The target is a type II toxin-antitoxin system RelE/ParE family toxin from Duganella vulcania.

Target sequence: MIVRWSRAAEKSFGDTLRRIHQQDPGTSQLILQRVHRALAVLVIQPGVGTPIPGTHIRRFVIPRTGHYIDYRVVDGELLISKWMRQTRKRKN

Starting binder sequence: NDGTAAEMQKILNELKEMAARGEYEEALRLAKEAEAQLPEFIKNASPASDDEFTGLLITLLGVQQLIDIVKRAMAQ

Predicted starting complex, target first:
């Protein structure tokens, strides 16, 4: 299954990785590897993400990145519609 | 430079088409060549060109996914 990114998700992902890369290229490489591994799982088992009620979208927290993706299967492809930072800072 | 991400994405699209036609050995060989080139392109991408850096990242992920897909298909 081929992975596609929406324009918005691409921009969010790129902004995150560029900021990290400027400060620590080694960390950006680790995050990129973790994203690759997560996508490799999702293309085989797209059902492992948490369903978002009332939609065809699922959410998957990518381990050790502090981020999640929203995705769905469209025409046999995995479409990533969101790359978002987890909201740990608002946890009380 | 600014044209590299677009160039690499075109290559990825061609490799996806090759894989869709069942041309696995050639697609794998070329995908591995692209995967080997992309880290240096990412390193050299201008910080002022956010679209170039982002495009190269997305292309590398796509090449890596295609390698995984083709390897699985060849193992069947």
């Amino acid at each position: 299954m081929i992975v596609r990114w929406s324009r918005a998700a691409e921009k969010s992902f790129g902004d995150t990785l560029r900021r990290i890369h400027q400060q620590d290229p080694g960390t950006s490489q680790l995050i990129l590897q973790r994203v690759h591994r997560a996508l490799a799982v999702l293309v085989i088992q797209p059902g492992v993400g948490t369903p978002i009620p009332g939609t065809h979208i699922r959410r998957f927290v990518i381990p050790r990145t502090g981020h999640y993706i929203d995705y769905r299967v469209v025409d046999g492809e995995l479409l990533i519609s969101k790359w978002m930072r987890q909201t740990r800072k608002r946890k009380n | 430079n600014d044209g590299t991400a677009a160039e690499m994405q075109k290559i990825l699209n061609e490799l996806k088409e090759m894989a869709a036609r069942g041309e696995y050995e050639e697609a794998l060989r070329l995908a591995k060549e692209a995967e080997a080139q992309l880290p240096e392109f990412i390193k050299n991408a201008s910080p002022a060109s956010d679209d170039e850096f982002t495009g190269l990242l997305i292309t590398l992920l796509g090449v890596q996914q295609l390698i995984d897909i083709v390897k699985r298909a060849m193992a069947q």

Every structure and binding effect described here was predicted by computation, and none was measured.

The first mutant carried Asp50Thr and Phe53Ser in the binder's third helix. Asp50 had formed a salt bridge with target Arg18, while Phe53 had rested against target Leu17, Arg18 and His21. The pair was predicted to be strongly deleterious, and the starting design remained the template, the best design so far. No reliable binding arrangement emerged, perhaps because a charge pair and a broad aromatic surface had been removed together.

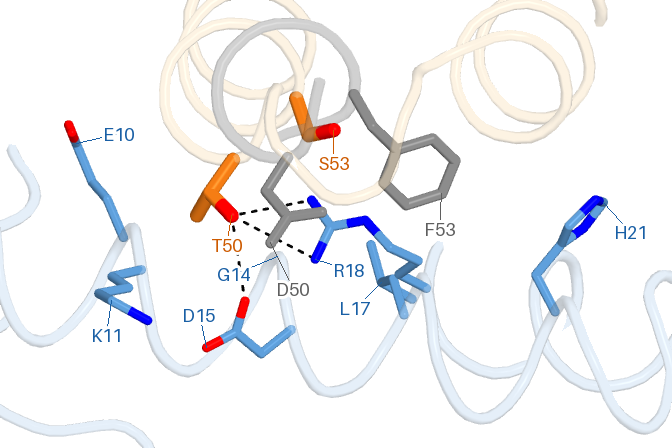
Asp50Thr and Phe53Ser near target Leu17, Arg18 and His21, with old side chains in gray, new ones in orange and target residues in blue. Each close-up shows one of several predicted models, with close polar atoms joined by dashes; some don't hold up in repeat predictions, and the text doesn't count them.

Lys16Tyr, in the first helix, was combined with Phe53Asp. Lys16 had lain against target Ile2, at the opposite end of the site from Phe53. This mutant ranked far worse. The binder settled in a different position, with Tyr16 against target Gln29 and Gln33 and Asp53 lacking a steady partner. A short, charged side chain was probably a poor substitute for the ring beside target Leu17.

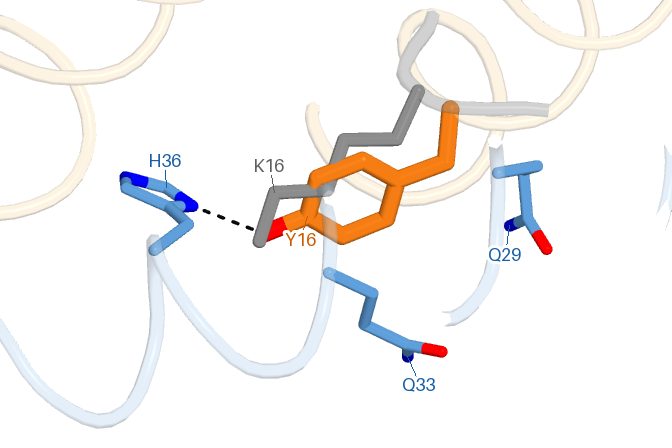
Lys16Tyr with target Gln29, Gln33 and His36, the old binder overlaid on the new pose.

Pro47Lys altered a loop residue that had grazed target Arg18 and Gln22, and Leu57Val shortened a third-helix side chain that had met target Phe13, Leu17 and Leu32. Together they were predicted to stabilize the complex, and this mutant became the template. Lys47 only brushed Arg18, while Val57 kept Phe13 and Leu32 but no longer reached Leu17. The contacts did not explain the gain, although a smaller side chain might have let the helix sit more comfortably.

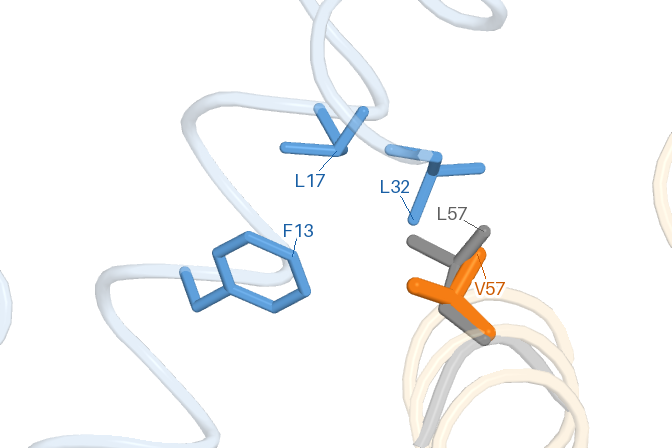
Leu57Val beside target Phe13, Leu17 and Leu32.

The next replacements were Ser46Arg and Thr59Ile. Ser46, in the loop, had touched target His21 and hydrogen-bonded through its backbone to target Arg18; Thr59 had no steady partner. The mutant was predicted to bind more weakly and was set aside. Arg46 still met His21, but the hydrogen bond disappeared, as did the contact between binder Val57 and target Leu32. A long, positive side chain near Arg18 may have disturbed the loop.

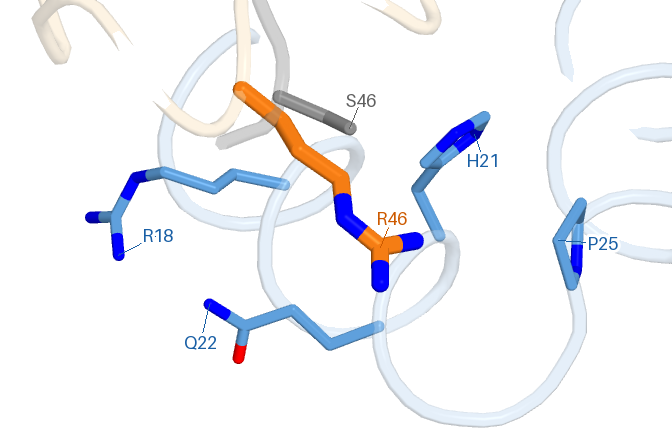
Ser46Arg near target Arg18, His21, Gln22 and Pro25.

Asp50Tyr replaced the salt-bridge partner of target Arg18, and Gln64His changed a third-helix residue that had leaned on target His36. A large loss of binding was predicted. His64 stayed against His36, while Tyr50 spread across target Lys11, Gly14, Asp15 and Arg18 and hydrogen-bonded to the backbone of Lys11 and Asp15. The added contacts may not have made up for the lost charge pair, though His64 could also have been responsible.

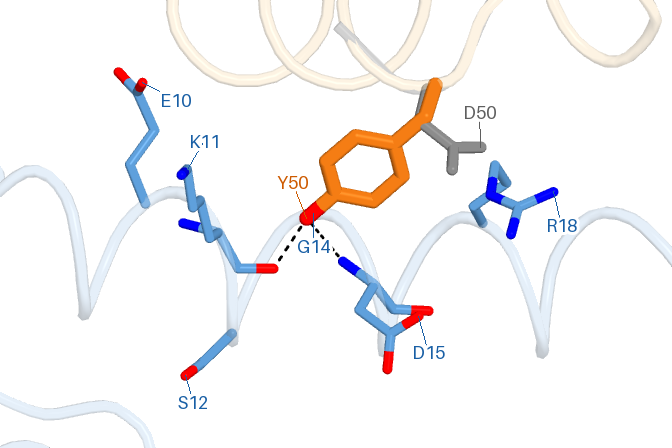
Asp50Tyr among target Lys11, Gly14, Asp15 and Arg18.

Ser49Tyr enlarged a loop residue at the fringe of target Arg18, and Val57Leu restored the original side chain beside target Phe13 and Leu32. This combination ranked worse than the template. Tyr49 gained no real contact, and Leu57 again reached target Leu17. Since valine had ranked above leucine in both comparisons, the smaller residue appeared to fit better, although a second replacement was present each time.

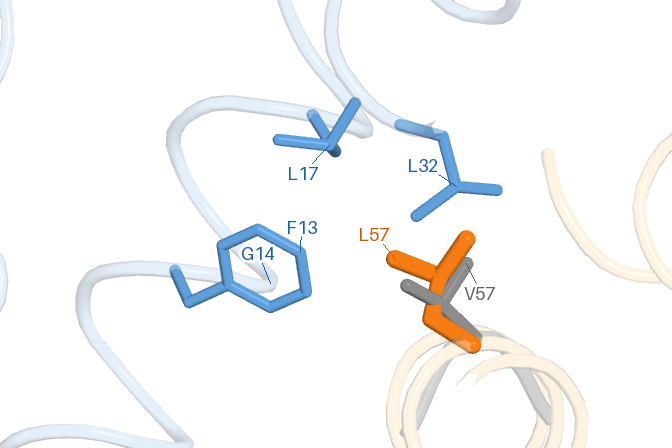
Val57Leu with target Phe13, Leu17 and Leu32.

Asp50Ser and Phe53Asn changed the two residues that had flanked target Arg18, one with a salt bridge and the other with a ring extending to target Leu17 and His21. They were predicted to destabilize the complex severely. The binder could not be placed with confidence, suggesting that small, neutral polar groups could not supply the charge and nonpolar surface suited to this patch.

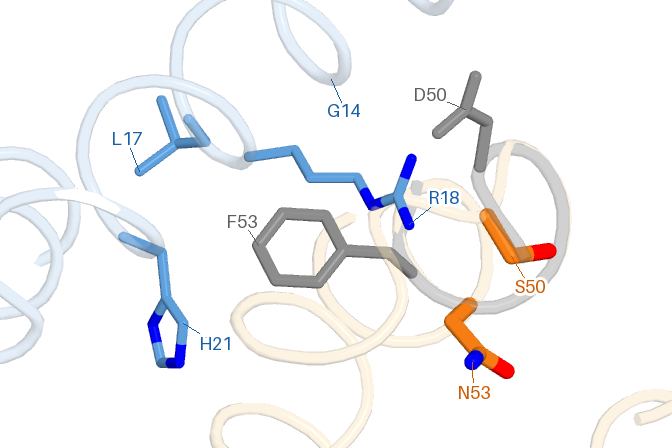
Asp50Ser and Phe53Asn, overlaid on the earlier pose, near target Leu17, Arg18 and His21.

In another mutant, Lys16Trp changed the residue beside target Ile2, and Asp50Glu lengthened the acid that had paired with target Arg18 close to the like charge of target Asp15. The predicted effect was neutral, so the template was kept. Trp16 still met Ile2. Glu50 remained against Arg18 and near Asp15, but its salt bridge moved to target Lys11. Position 50 thus seemed to accept either acid, with either basic neighbor as a partner.

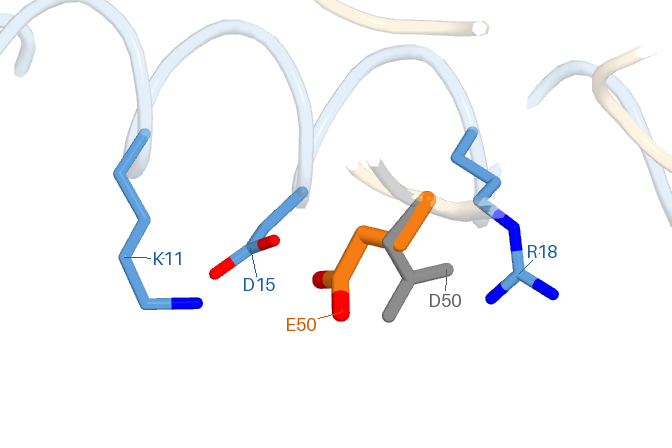
Asp50Glu with target Lys11, Asp15 and Arg18.

Ile58Val and Arg72Tyr both lay in the third helix, where Ile58 had nestled against target Trp5, Glu10 and Phe13, and Arg72 had skimmed target Ile44. The replacements were predicted to diminish binding. Val58 retained only Glu10, and Tyr72 found no lasting partner. Valine is just one carbon smaller than isoleucine, but it fell short of both aromatic rings, a plausible cause of the decline.

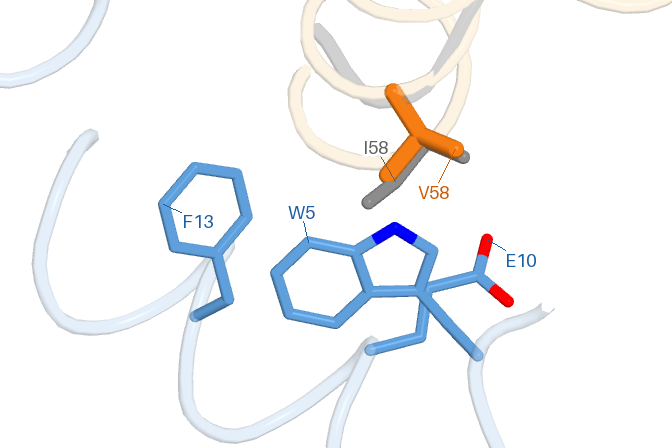
Ile58Val beside target Trp5, Glu10 and Phe13.

Phe53Ser was then paired with Asp68Val. Phe53 had covered target Leu17, Arg18 and His21, and Asp68, farther along the same helix, had hydrogen-bonded to target His36. The mutant ranked far below the template and yielded no dependable model of the complex. Binder Asp50 was intact here, so its salt bridge was apparently unable to hold the helix once these two widely separated contacts were gone.

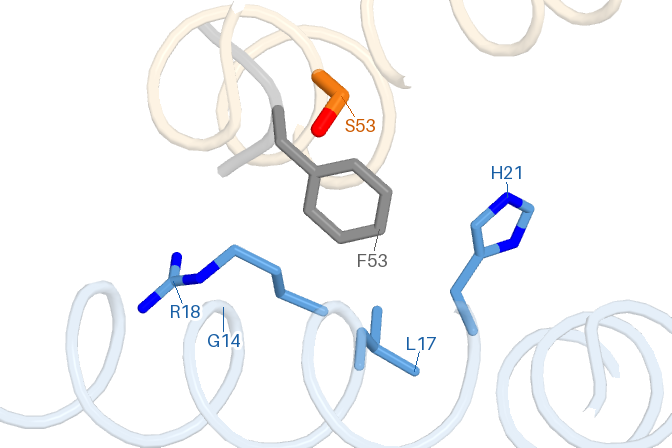
Phe53Ser near target Gly14, Leu17, Arg18 and His21.

Val57Ile added a carbon beside target Phe13 and Leu32, while Asp68His replaced the hydrogen-bond partner of target His36. Much weaker binding was predicted. Ile57 kept the same neighbors, and binder Leu60 also came against Leu32, but His68 left His36 for target Ala40 and Ile44. Loss of the hydrogen bond was a likely contributor, as a carboxylate is well suited to accepting one from histidine.

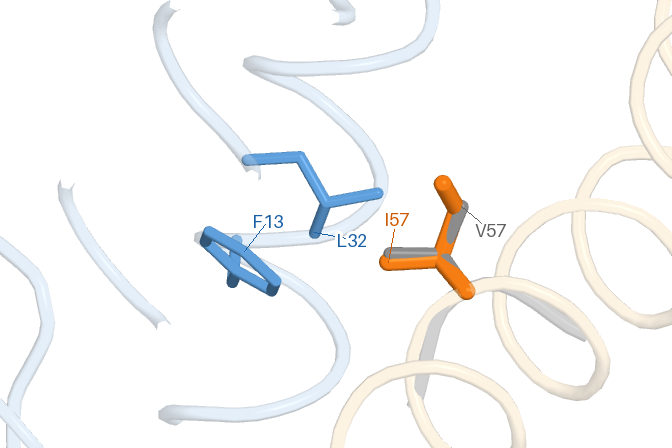
Val57Ile between target Phe13 and Leu32.

Lys16Ile and Asp68Ile put nonpolar side chains where charged ones had met target Ile2 and His36, respectively. These were predicted to be highly deleterious. Ile16 made only glancing contact with Ile2, and Ile68 lay against target His36 and Ala40. Binder Gln65 gained a hydrogen bond to the His36 backbone and a contact with target Leu39, and binder Ile69 reached target Met1. None of this appeared to compensate for the missing aspartate.

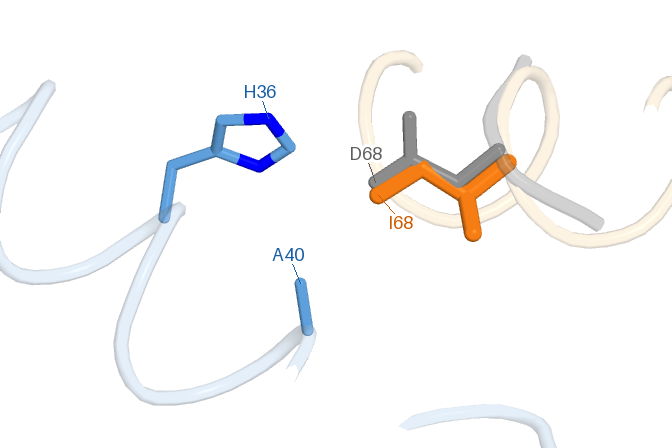
Asp68Ile beside target His36 and Ala40.

Gln64Thr and Asp68Leu altered two neighbors of target His36, the first of which had rested on it and the second hydrogen-bonded to it. The complex was predicted to be greatly destabilized. Thr64 still touched His36, but Leu68 scarcely reached it or target Ala40. Binder Gln65 formed hydrogen bonds to the side chain and backbone of His36, and the backbone of binder Ala48 bonded to target Arg18. The neutral amide of Gln65 was perhaps a weaker partner for histidine than the acid had been.

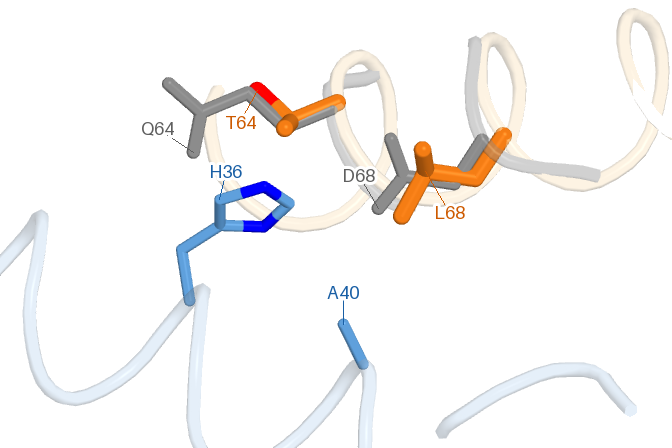
Gln64Thr and Asp68Leu with target His36 and Ala40.

Lys47Glu reversed a charge at the edge of target Arg18, and Arg72Tyr again replaced the residue that had brushed target Ile44. Predicted binding was essentially unchanged, and the template stood. Glu47 remained marginal to Arg18, and Tyr72 had no steady contact. Both positions seemed tolerant, which made Ile58Val the likelier source of the earlier loss seen alongside Arg72Tyr.

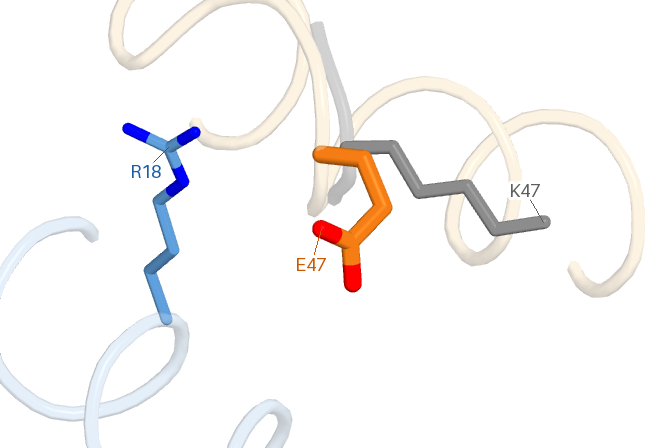
Lys47Glu near target Arg18.

Thr54Arg was tested with Val57Ile. Thr54 had sat against target Glu10 and Gly14, one helical turn from Val57 and its partners, target Phe13 and Leu32. The mutant ranked worse. Ile57 preserved those contacts, while Arg54 kept Glu10 and Gly14, reached target Lys11 and formed a salt bridge with Glu10. Crowding where the helices approached closely, or the nearby positive charge of Lys11, may have outweighed the new bridge.

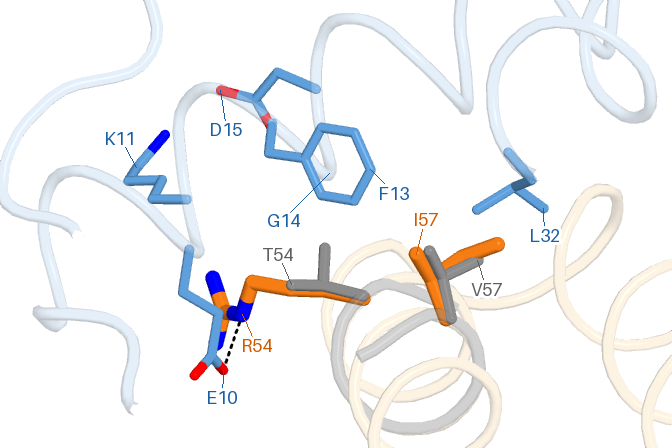
Thr54Arg and Val57Ile with target Glu10, Lys11, Phe13, Gly14 and Leu32.

Ile58Asn and Gln64Asp replaced the residue seated against target Trp5, Glu10 and Phe13 and the one resting on target His36. They were predicted to diminish binding sharply, and no trustworthy arrangement of the complex was found. A polar amide was probably ill suited to the aromatic patch, though the share of the loss due to Asp64 could not be separated.

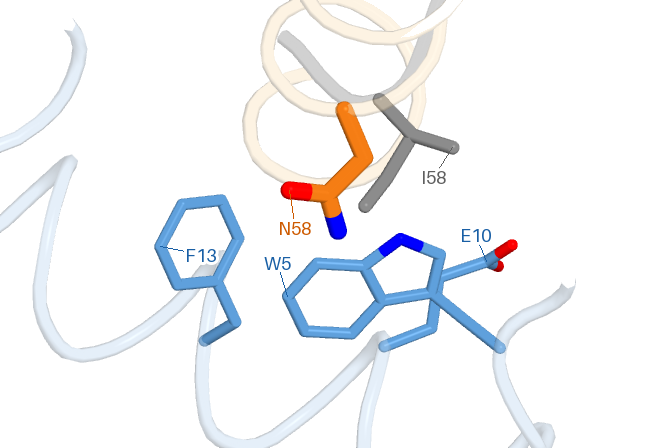
Ile58Asn, overlaid on the earlier pose, near target Trp5, Glu10 and Phe13.

Ser46Asp changed the loop residue that had touched target His21 and bonded through its backbone to target Arg18, and Gln65Asn shortened a third-helix residue lying against target Val3 and Val43. This mutant was predicted to bind more tightly and became the template. Asp46 kept the backbone bond and added a hydrogen bond to His21. Asn65 gave up Val43 but stayed on Val3 and hydrogen-bonded to the backbone of target Met1 and Val3. Binder Ala48 gained a backbone bond to Arg18, binder Ile69 met target Met1 and Ile2, and binder Asp50 kept its salt bridge while no longer lying against Arg18. The new bonds plausibly secured both ends of the interface, but neither replacement could be credited alone.

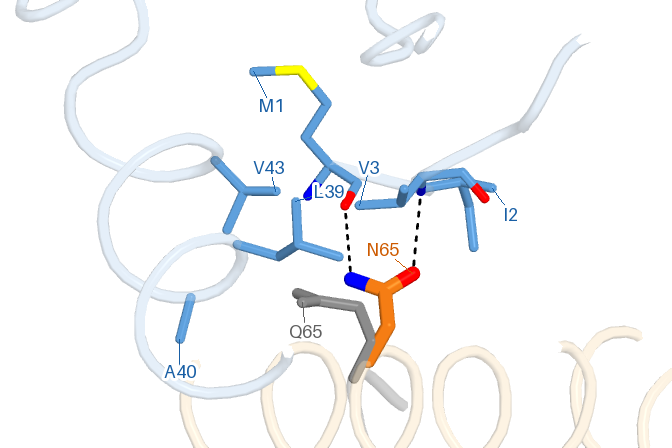
Gln65Asn with target Met1, Ile2, Val3 and Val43.

That mutant was the best overall. Carrying Ser46Asp, Pro47Lys, Leu57Val and Gln65Asn, it ranked far better than the starting design, and its interface was predicted with confidence.

Final binder sequence: NDGTAAEMQKILNELKEMAARGEYEEALRLAKEAEAQLPEFIKNADKASDDEFTGLVITLLGVQNLIDIVKRAMAQ

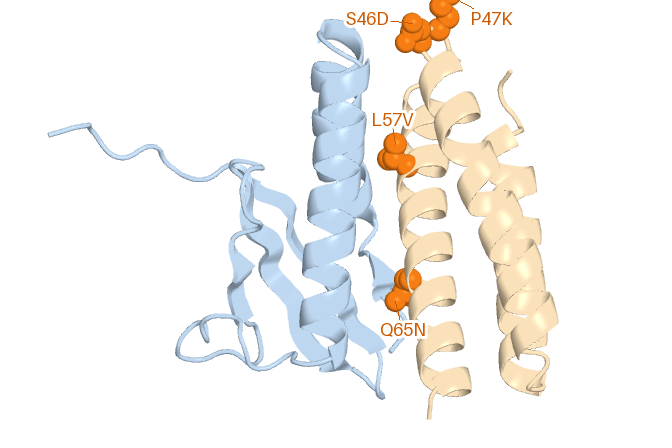
The whole final complex, with the target in pale blue, the binder in pale orange and side chains that differ from the start as orange spheres.

For this target, the predictions favored a helix with a closely fitted nonpolar face: an aromatic ring at binder position 53 against target Leu17, Arg18 and His21, a compact valine at 57 against target Phe13 and Leu32, and isoleucine at 58 reaching target Trp5 and Phe13. Binder Leu61, which met target Phe13, Leu32, Val35 and His36, continued this face but was never varied. A small residue at 54 appeared to suit the close approach to target Gly14.

Around that core, the favored designs had an acid at binder position 50 for target Arg18 or Lys11, and Gln64 and Asp68 for target His36. The best also had Asp46 bonding to target His21 and Asn65 to the backbone at the target's N-terminus. Binder positions 47 and 72 seemed permissive. Although replacements were always tested in pairs, the predictions argued against small or polar residues at 53, shorter ones at 58, larger ones at 57, arginine at 46 or 54, and loss of the acid at 50 or 68, even where the substitute made more contacts.